# Nanobody mutations at an interface with the UPF0125 protein NCTC12871_01173

The target was the UPF0125 protein NCTC12871_01173 from Pseudomonadota, possibly a single domain of it.

Target sequence: MSDIRITIAYALPKRHFLKSYTVSEGTTVEEAILHSKLLEKFPNIDLHKNKVGIFSRPVTLKDTVNNGDRIEIYRPLLADPREIRRQRAKEQAMNS

Starting nanobody (VHH): QVQLVESGGGLVQAGGSLKVSCAASGRITRSNPMAWFRQAPGKEREFVSGIVGGYTTHYADSVKGRFTISRDNTKNTVSLQMDSLKPEDTAVYYCAAAAEFVPPREWARKMDYWGQGTQVTVSS

A model of the two together, with the target as the first chain:
Amino acid sequence: MSDIRITIAYALPKRHFLKSYTVSEGTTVEEAILHSKLLEKFPNIDLHKNKVGIFSRPVTLKDTVNNGDRIEIYRPLLADPREIRRQRAKEQAMNS
Amino acid sequence: QVQLVESGGGLVQAGGSLKVSCAASGRITRSNPMAWFRQAPGKEREFVSGIVGGYTTHYADSVKGRFTISRDNTKNTVSLQMDSLKPEDTAVYYCAAAAEFVPPREWARKMDYWGQGTQVTVSS
């Protein structure tokens, strides 16, 4: 029932998203991200690939958020050359 | 303008499986919840399952463990895989979508767009 305040952060080299939101207690990480409209601004984010954290600690999309949490979406870490090429093509298609 | 078109209904024997699909046109994104409802003759329409994003799903208790909802955001299609079907699963299955993000606890009450339905019949 109670409302809580959270912050969502996503940083790129030349742009960033940092905004605060009111959500209900019991809201999960994925629900908070979807409510924020972050994915409309950055359609290339894939929550299967981009890891998420709270105060630099890894969390899952199903974890609940608490008052004062800062949810962080990280850029994917890519070490496999085939995956790097695939990810670049996907990002290019979504950004065009 | 959002249009929802269901497909995949039919007749199946008890214990069998069936997959229904719903294609959305118009302005529906991964942030818009999509759900399946069903209505048997003489009964009220009831929530079956819903999904938003890629990982936030919810199921009615009567179908949990037997039905699986999935979403293909590239085709804007939601699917419901129905396994271990029972005669009591016989109903018209409706696809629904919300015009904006709605948390799962409100999906049964807050859908804005509705398809025409597809008949699923499970024979004994």

The site centred on a target helix bearing Glu30, Glu31, Leu34 and His35, bordered by a strand and several loops. Residues are numbered sequentially along each chain, not by an antibody scheme.

All structures and binding changes described here were computed, not observed. Each round mutated the best design so far, called the reference, which was replaced only when a variant improved on it.

## Round 1: R30V+T56S+F101Y

Affinity annotation (R30V+T56S+F101Y): predicted improvement over the starting design. In the binder's CDR1, Val30 gave up the arginine's contacts with target Leu39, Pro43 and Ile45. In CDR2, Ser56 preserved the threonine's hydrogen bonds to target Glu30, and His58 gained one to Glu31. In CDR3, Tyr101 still lay against target Leu34 and His35, but no longer Glu31. No mutation could be credited individually, and all three entered the reference.

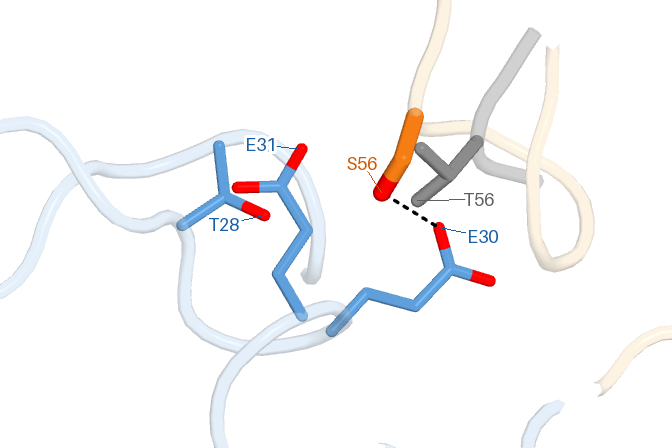
T56S near target Thr28, Glu30 and Glu31, with the old side chain gray, the new one orange and target residues blue. Here and below, any dashes link polar atoms that lie close in one sampled model; the discussion ignores those that don't recur across predictions.

## Round 2: G54S+Y101K

According to the structural model, G54S+Y101K greatly decreased binding. Binder Gly54 had hydrogen-bonded to target Glu30 through its backbone, and the variant could not be placed reliably. Exchanging the Tyr101 ring for a flexible, charged lysine may have suited target Leu34 poorly, although Ser54 could have contributed.

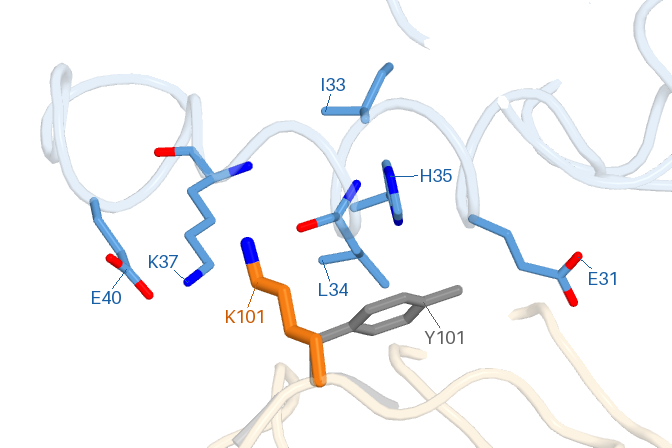
Y101K, overlaid on the reference pose, near target Leu34, His35 and Lys37.

## Round 3: R105W

With R105W, the complex was predicted to form less readily. Arg105, in the binder's CDR3, had rested against target Met1. The tryptophan variant had no dependable pose, so its contacts offered no explanation.

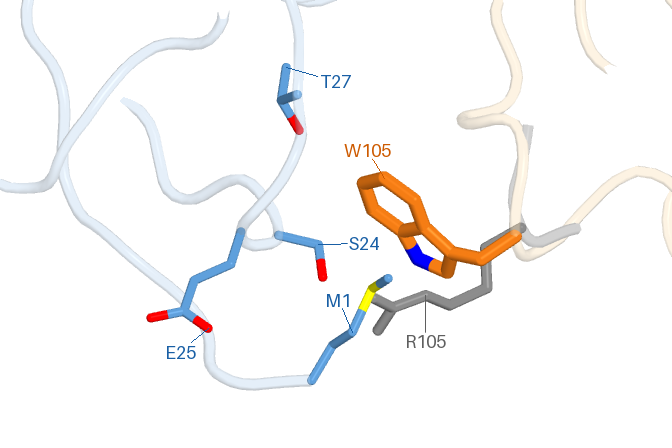
R105W near target Met1, Ser24, Glu25 and Thr27.

## Round 4: S56R

Affinity annotation (S56R): a large predicted decline from the reference. Binder Ser56 had hydrogen-bonded to target Glu30 and nestled against Glu31. Arginine might seem a natural partner for these acids, yet the variant's placement was uncertain, suggesting too little room for a long side chain.

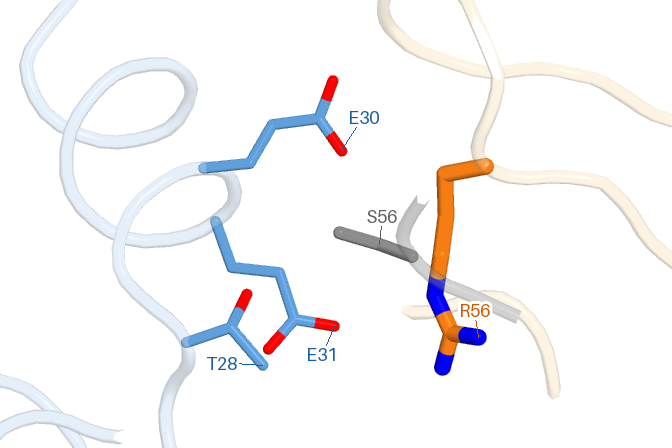
S56R near target Thr28, Glu30 and Glu31.

## Round 5: Y55R+Y101A+R105Y

The model indicated that Y55R+Y101A+R105Y sharply decreased binding, and it found no convincing pose. Binder Tyr55 had covered target Glu30, Leu61 and Lys62, Tyr101 had covered Leu34 and His35, and Arg105 had touched Met1. Removing both existing rings plausibly cost much of the packing.

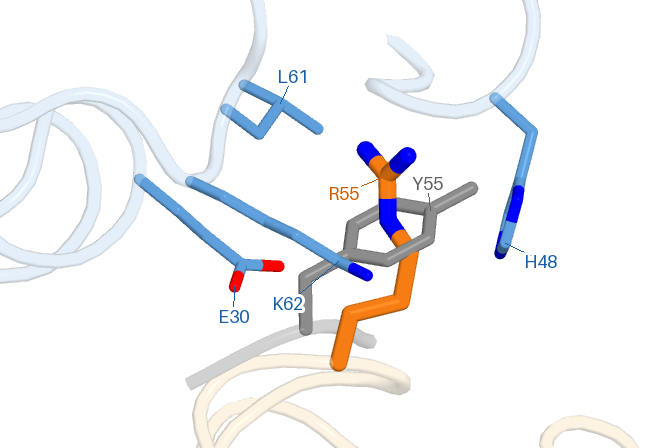
Y55R, overlaid on the reference pose, near target Glu30, His48, Leu61 and Lys62.

## Round 6: S56N

After S56N, the complex was expected to form far less readily, and its geometry was unresolved. Asparagine can hydrogen-bond, but its larger amide probably could not reproduce the fit of the binder's serine hydroxyl against target Glu30.

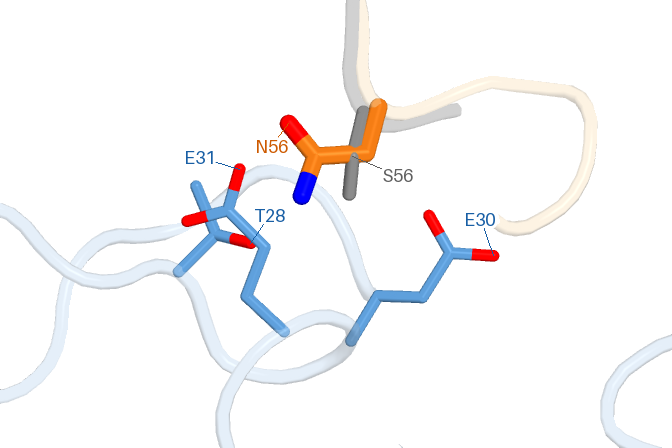
S56N, overlaid on the reference pose, near target Thr28, Glu30 and Glu31.

## Round 7: Y101M+R105T

Affinity annotation (Y101M+R105T): a steep computed decline, without a reliable pose. Methionine kept binder position 101 hydrophobic but offered no flat face to target Leu34 and His35. That may have mattered, though Arg105, which had touched target Met1, was replaced too.

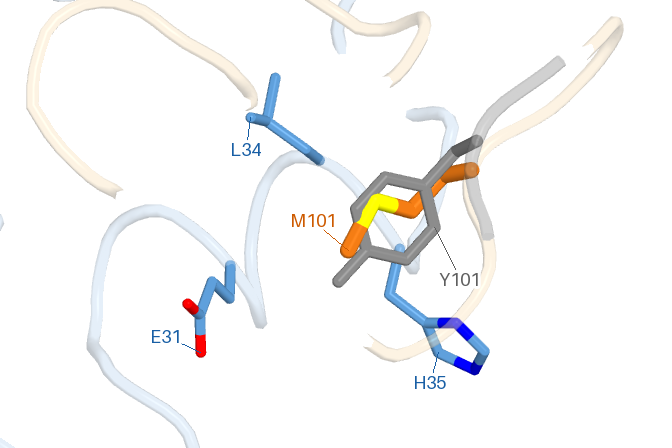
Y101M near target Glu31, Leu34 and His35.

## Round 8: H58Y

In the structural model, H58Y decreased binding. Binder Tyr58 retained the histidine's hydrogen bond to target Glu31 and added packing there, while binder Glu100 gained a salt bridge to target Lys37. However, binder Val52 lost target Leu34, and Pro104 lost Glu31. The larger ring may have shifted the interface at a net cost.

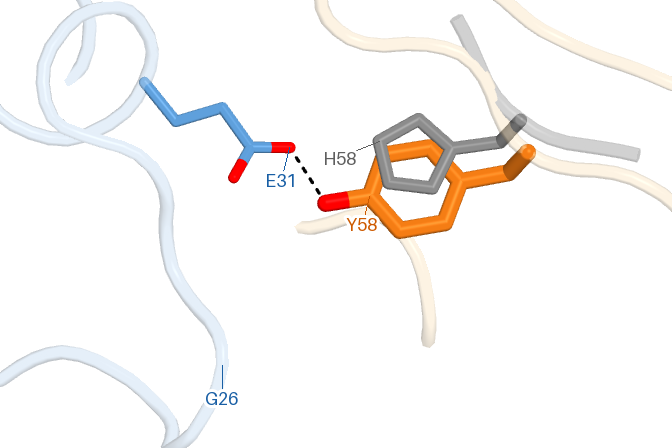
H58Y near target Gly26 and Glu31.

## Round 9: S31T+G53L+Y55E

With S31T+G53L+Y55E, complex formation was predicted to be much less favorable, and no pose was trustworthy. Binder Ser31 and Gly53 had only grazed target Leu34, with Gly53 also near Glu30. Leucine may have crowded that gap, while Glu55 replaced a packing ring with a negative charge that target Glu30 could repel.

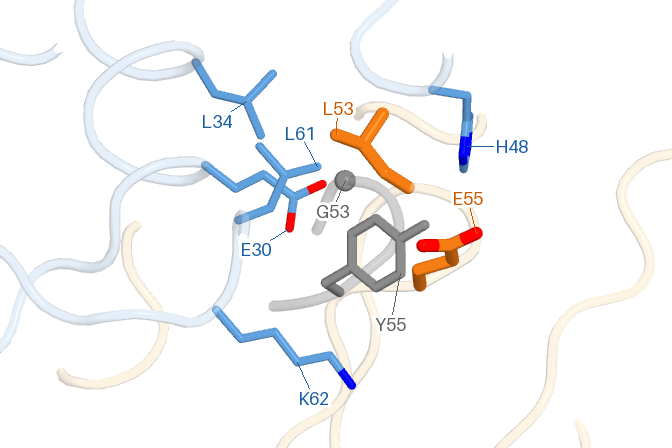
Y55E and G53L near target Glu30, Leu34, His48, Leu61 and Lys62.

## Round 10: G54E

Affinity annotation (G54E): a large predicted improvement over the reference. Binder Glu54 kept the backbone hydrogen bond to target Glu30, and its side chain reached His48, hydrogen-bonding to it and lying against it. This pairing, unavailable to glycine, likely explained the gain. Binder Val52 moved from target Leu34 to Glu31, and Pro104 drew away from Glu31. G54E was carried forward.

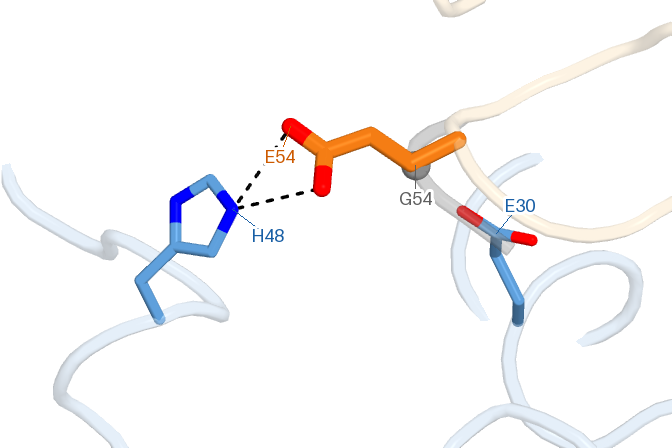
G54E near target Glu30 and His48.

## Round 11: Y55R+H58Y+P103H

According to the model, Y55R+H58Y+P103H strongly decreased binding and left the pose undetermined. The binder lost the Tyr55 ring beside target Leu61 and Lys62, the His58 partner of Glu31, and a proline that had brushed His35. H58Y had already been unfavorable alone, but its share here was unknown.

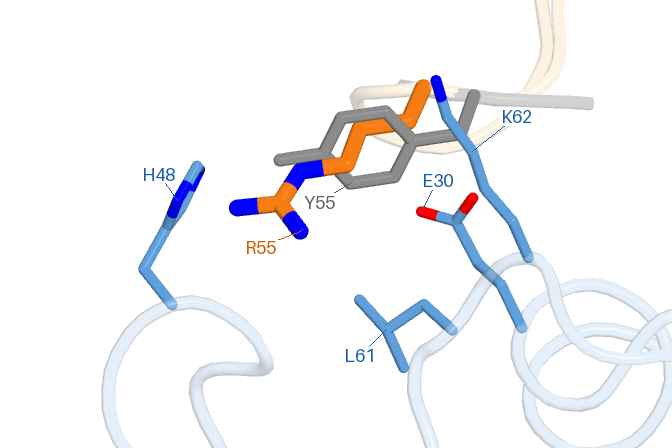
Y55R near target Glu30, His48, Leu61 and Lys62.

## Round 12: P104F+R105W

Once the binder carried P104F+R105W, the complex was predicted to form more readily. Binder Pro104 had scarcely reached target Glu31, whereas Phe104 lay across Ser24, Gly26 and Thr27. Arg105, which by then had a salt bridge to target Asp3 and a hydrogen bond to Ser24, gave way to tryptophan packing against Val23, Ser24 and His35. Binder His58 also settled against target Glu31.

Broad aromatic contact apparently outweighed the lost polar bonds. Since R105W alone had fared worse in round 3, its value may have depended on Phe104 or Glu54. Both mutations joined the reference.

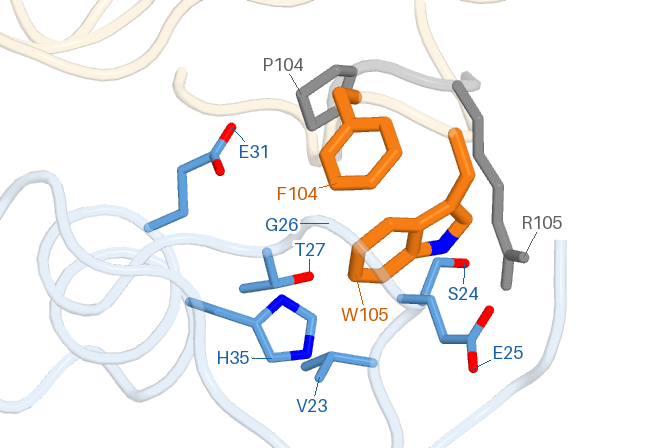
P104F and R105W near target Val23, Ser24, Gly26, Thr27 and His35.

## Round 13: S56R

Affinity annotation (S56R): a large predicted decline from the updated reference. Binder Ser56 had by then been hydrogen-bonding to target Thr28 as well as Glu30. As in round 4, arginine yielded no credible pose, consistent with a confined space.

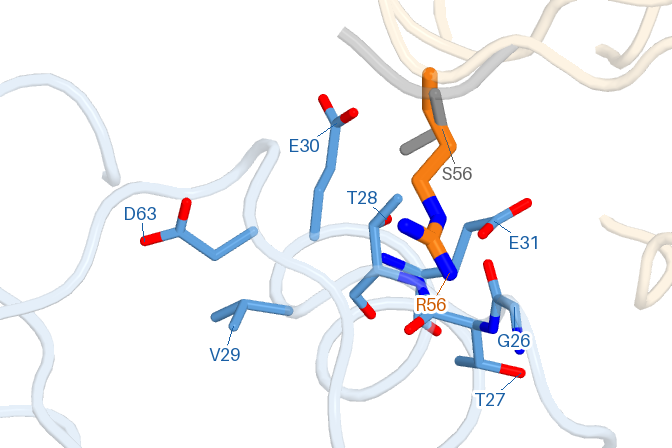
S56R, overlaid on the reference pose, near target Thr28, Glu30 and Glu31.

## Round 14: E54Q+S56A

The structural model showed E54Q+S56A greatly decreasing binding. Binder Gln54 maintained the hydrogen bonds to target Glu30 and His48, and Trp105 gained contact with Met1. Ala56 kept its backbone bond but lost the hydroxyl's bonds to target Thr28 and Glu30. That loss was a likely cause, although removing the charge at position 54 could also have counted.

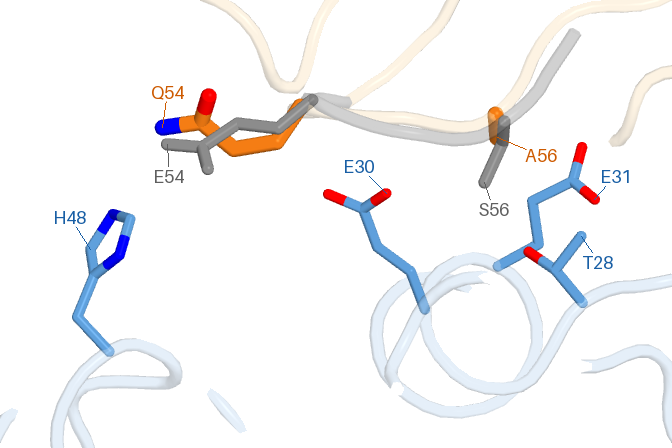
S56A and E54Q near target Thr28, Glu30, Glu31 and His48.

## Round 15: E54H+S56L+H58K

With E54H+S56L+H58K, the complex was expected to form much less readily, and the binder had no well-defined position. The mutations replaced the CDR2 side chains that had hydrogen-bonded to target His48, Thr28, Glu30 and Glu31. Bulky, nonpolar Leu56 seemed especially ill-suited, but was not tested alone.

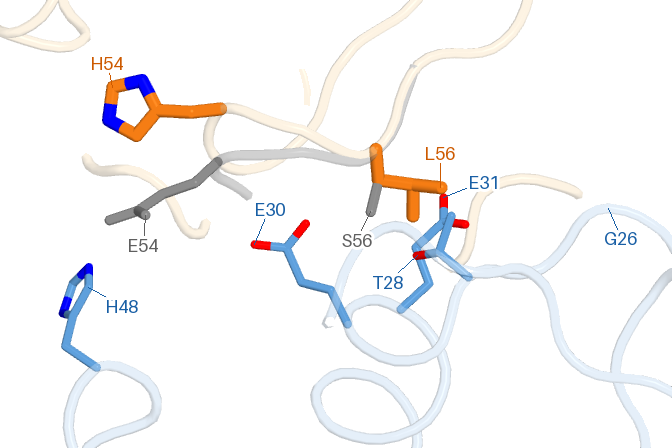
S56L and E54H, overlaid on the reference pose, near target Thr28, Glu30, Glu31 and His48.

## Round 16: G53S+E54D

Affinity annotation (G53S+E54D): a pronounced computed decline. Binder Ser53 made a hydrogen bond to target Glu30, which glycine had merely skimmed. Asp54, however, held no lasting contact with Glu30 or His48, and binder Trp105 lost target His35. Aspartate kept the charge but was probably too short, although Ser53 might also have displaced the loop.

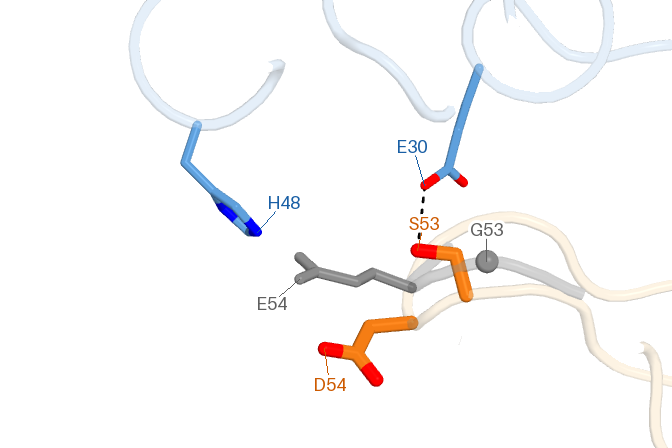
E54D and G53S near target Glu30 and His48.

## Round 17: Y55H+S56V+Y101L

By the model's estimate, Y55H+S56V+Y101L severely decreased binding, with no secure pose. Binder Val56 lacked a hydroxyl for target Thr28 and Glu30, while His55 and Leu101 offered less surface than the tyrosines that had met Leu61 and Leu34, respectively. Any of these could have contributed.

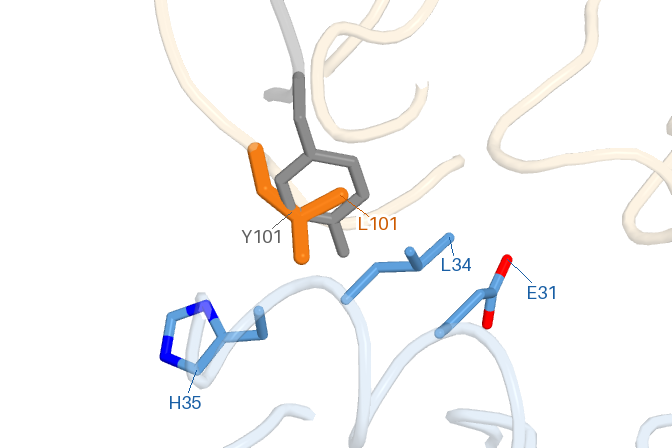
Y101L near target Glu31, Leu34 and His35.

## Round 18: Y55S+S56T+F104P

After Y55S+S56T+F104P, the complex was predicted to form far less readily, and its arrangement was unclear. Binder Thr56 and Pro104 had both been compatible with the starting pose. Losing the rings that had covered target Leu61 and Lys62 (Tyr55) and Ser24 to Thr27 (Phe104) seemed the likelier cause.

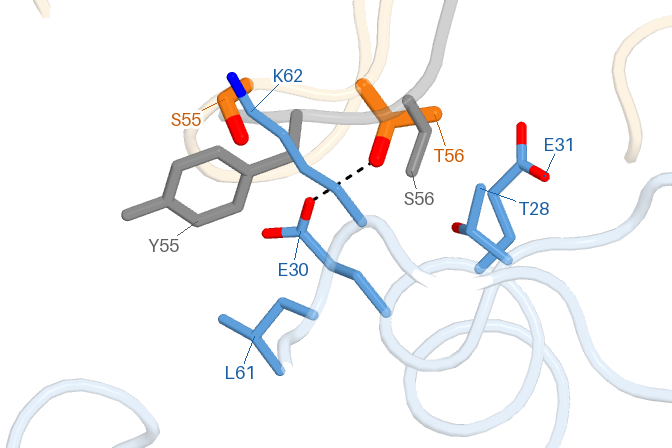
S56T and Y55S near target Thr28, Glu30, Glu31, Leu61 and Lys62.

## Resulting design

The best design was the round 12 variant, carrying R30V+G54E+T56S+F101Y+P104F+R105W. It was predicted to bind far better than the starting nanobody, through a confidently modelled interface.

Final sequence: QVQLVESGGGLVQAGGSLKVSCAASGRITVSNPMAWFRQAPGKEREFVSGIVGEYSTHYADSVKGRFTISRDNTKNTVSLQMDSLKPEDTAVYYCAAAAEYVPFWEWARKMDYWGQGTQVTVSS

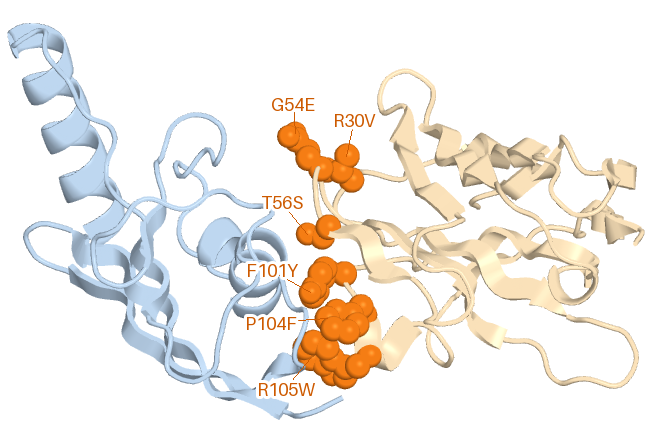
The final complex, with the target pale blue, the binder pale orange and side chains that differ from the start as orange spheres.

## What the predictions favored

The predictions favored a polar CDR2 fitted around target Glu30 and Glu31. Binder position 54 was best served by a glutamate long enough to reach target His48, and position 56 by a small hydroxyl side chain for Thr28 and Glu30. His58 and Val52 engaged target Glu31, while the original CDR1 arginine proved dispensable.

Aromatic packing surrounded this centre: binder Tyr55 on target Glu30, Leu61 and Lys62, Tyr101 on Leu34 and His35, and Phe104 with Trp105 over the Val23 to Thr27 stretch. Trp105 and Pro103 also met target His35. The evidence for the tyrosines came only from combined mutations, and Trp105 was favorable only alongside Phe104 and Glu54.

The predictions argued against arginine or asparagine at binder position 56 and tyrosine at 58. Less directly, they disfavored removing the hydroxyl at 56, shortening Glu54, enlarging Gly53, or trading Tyr55 or Tyr101 for smaller or charged residues. Near the target's glutamates, size and hydrogen-bond geometry appeared to matter more than opposite charge.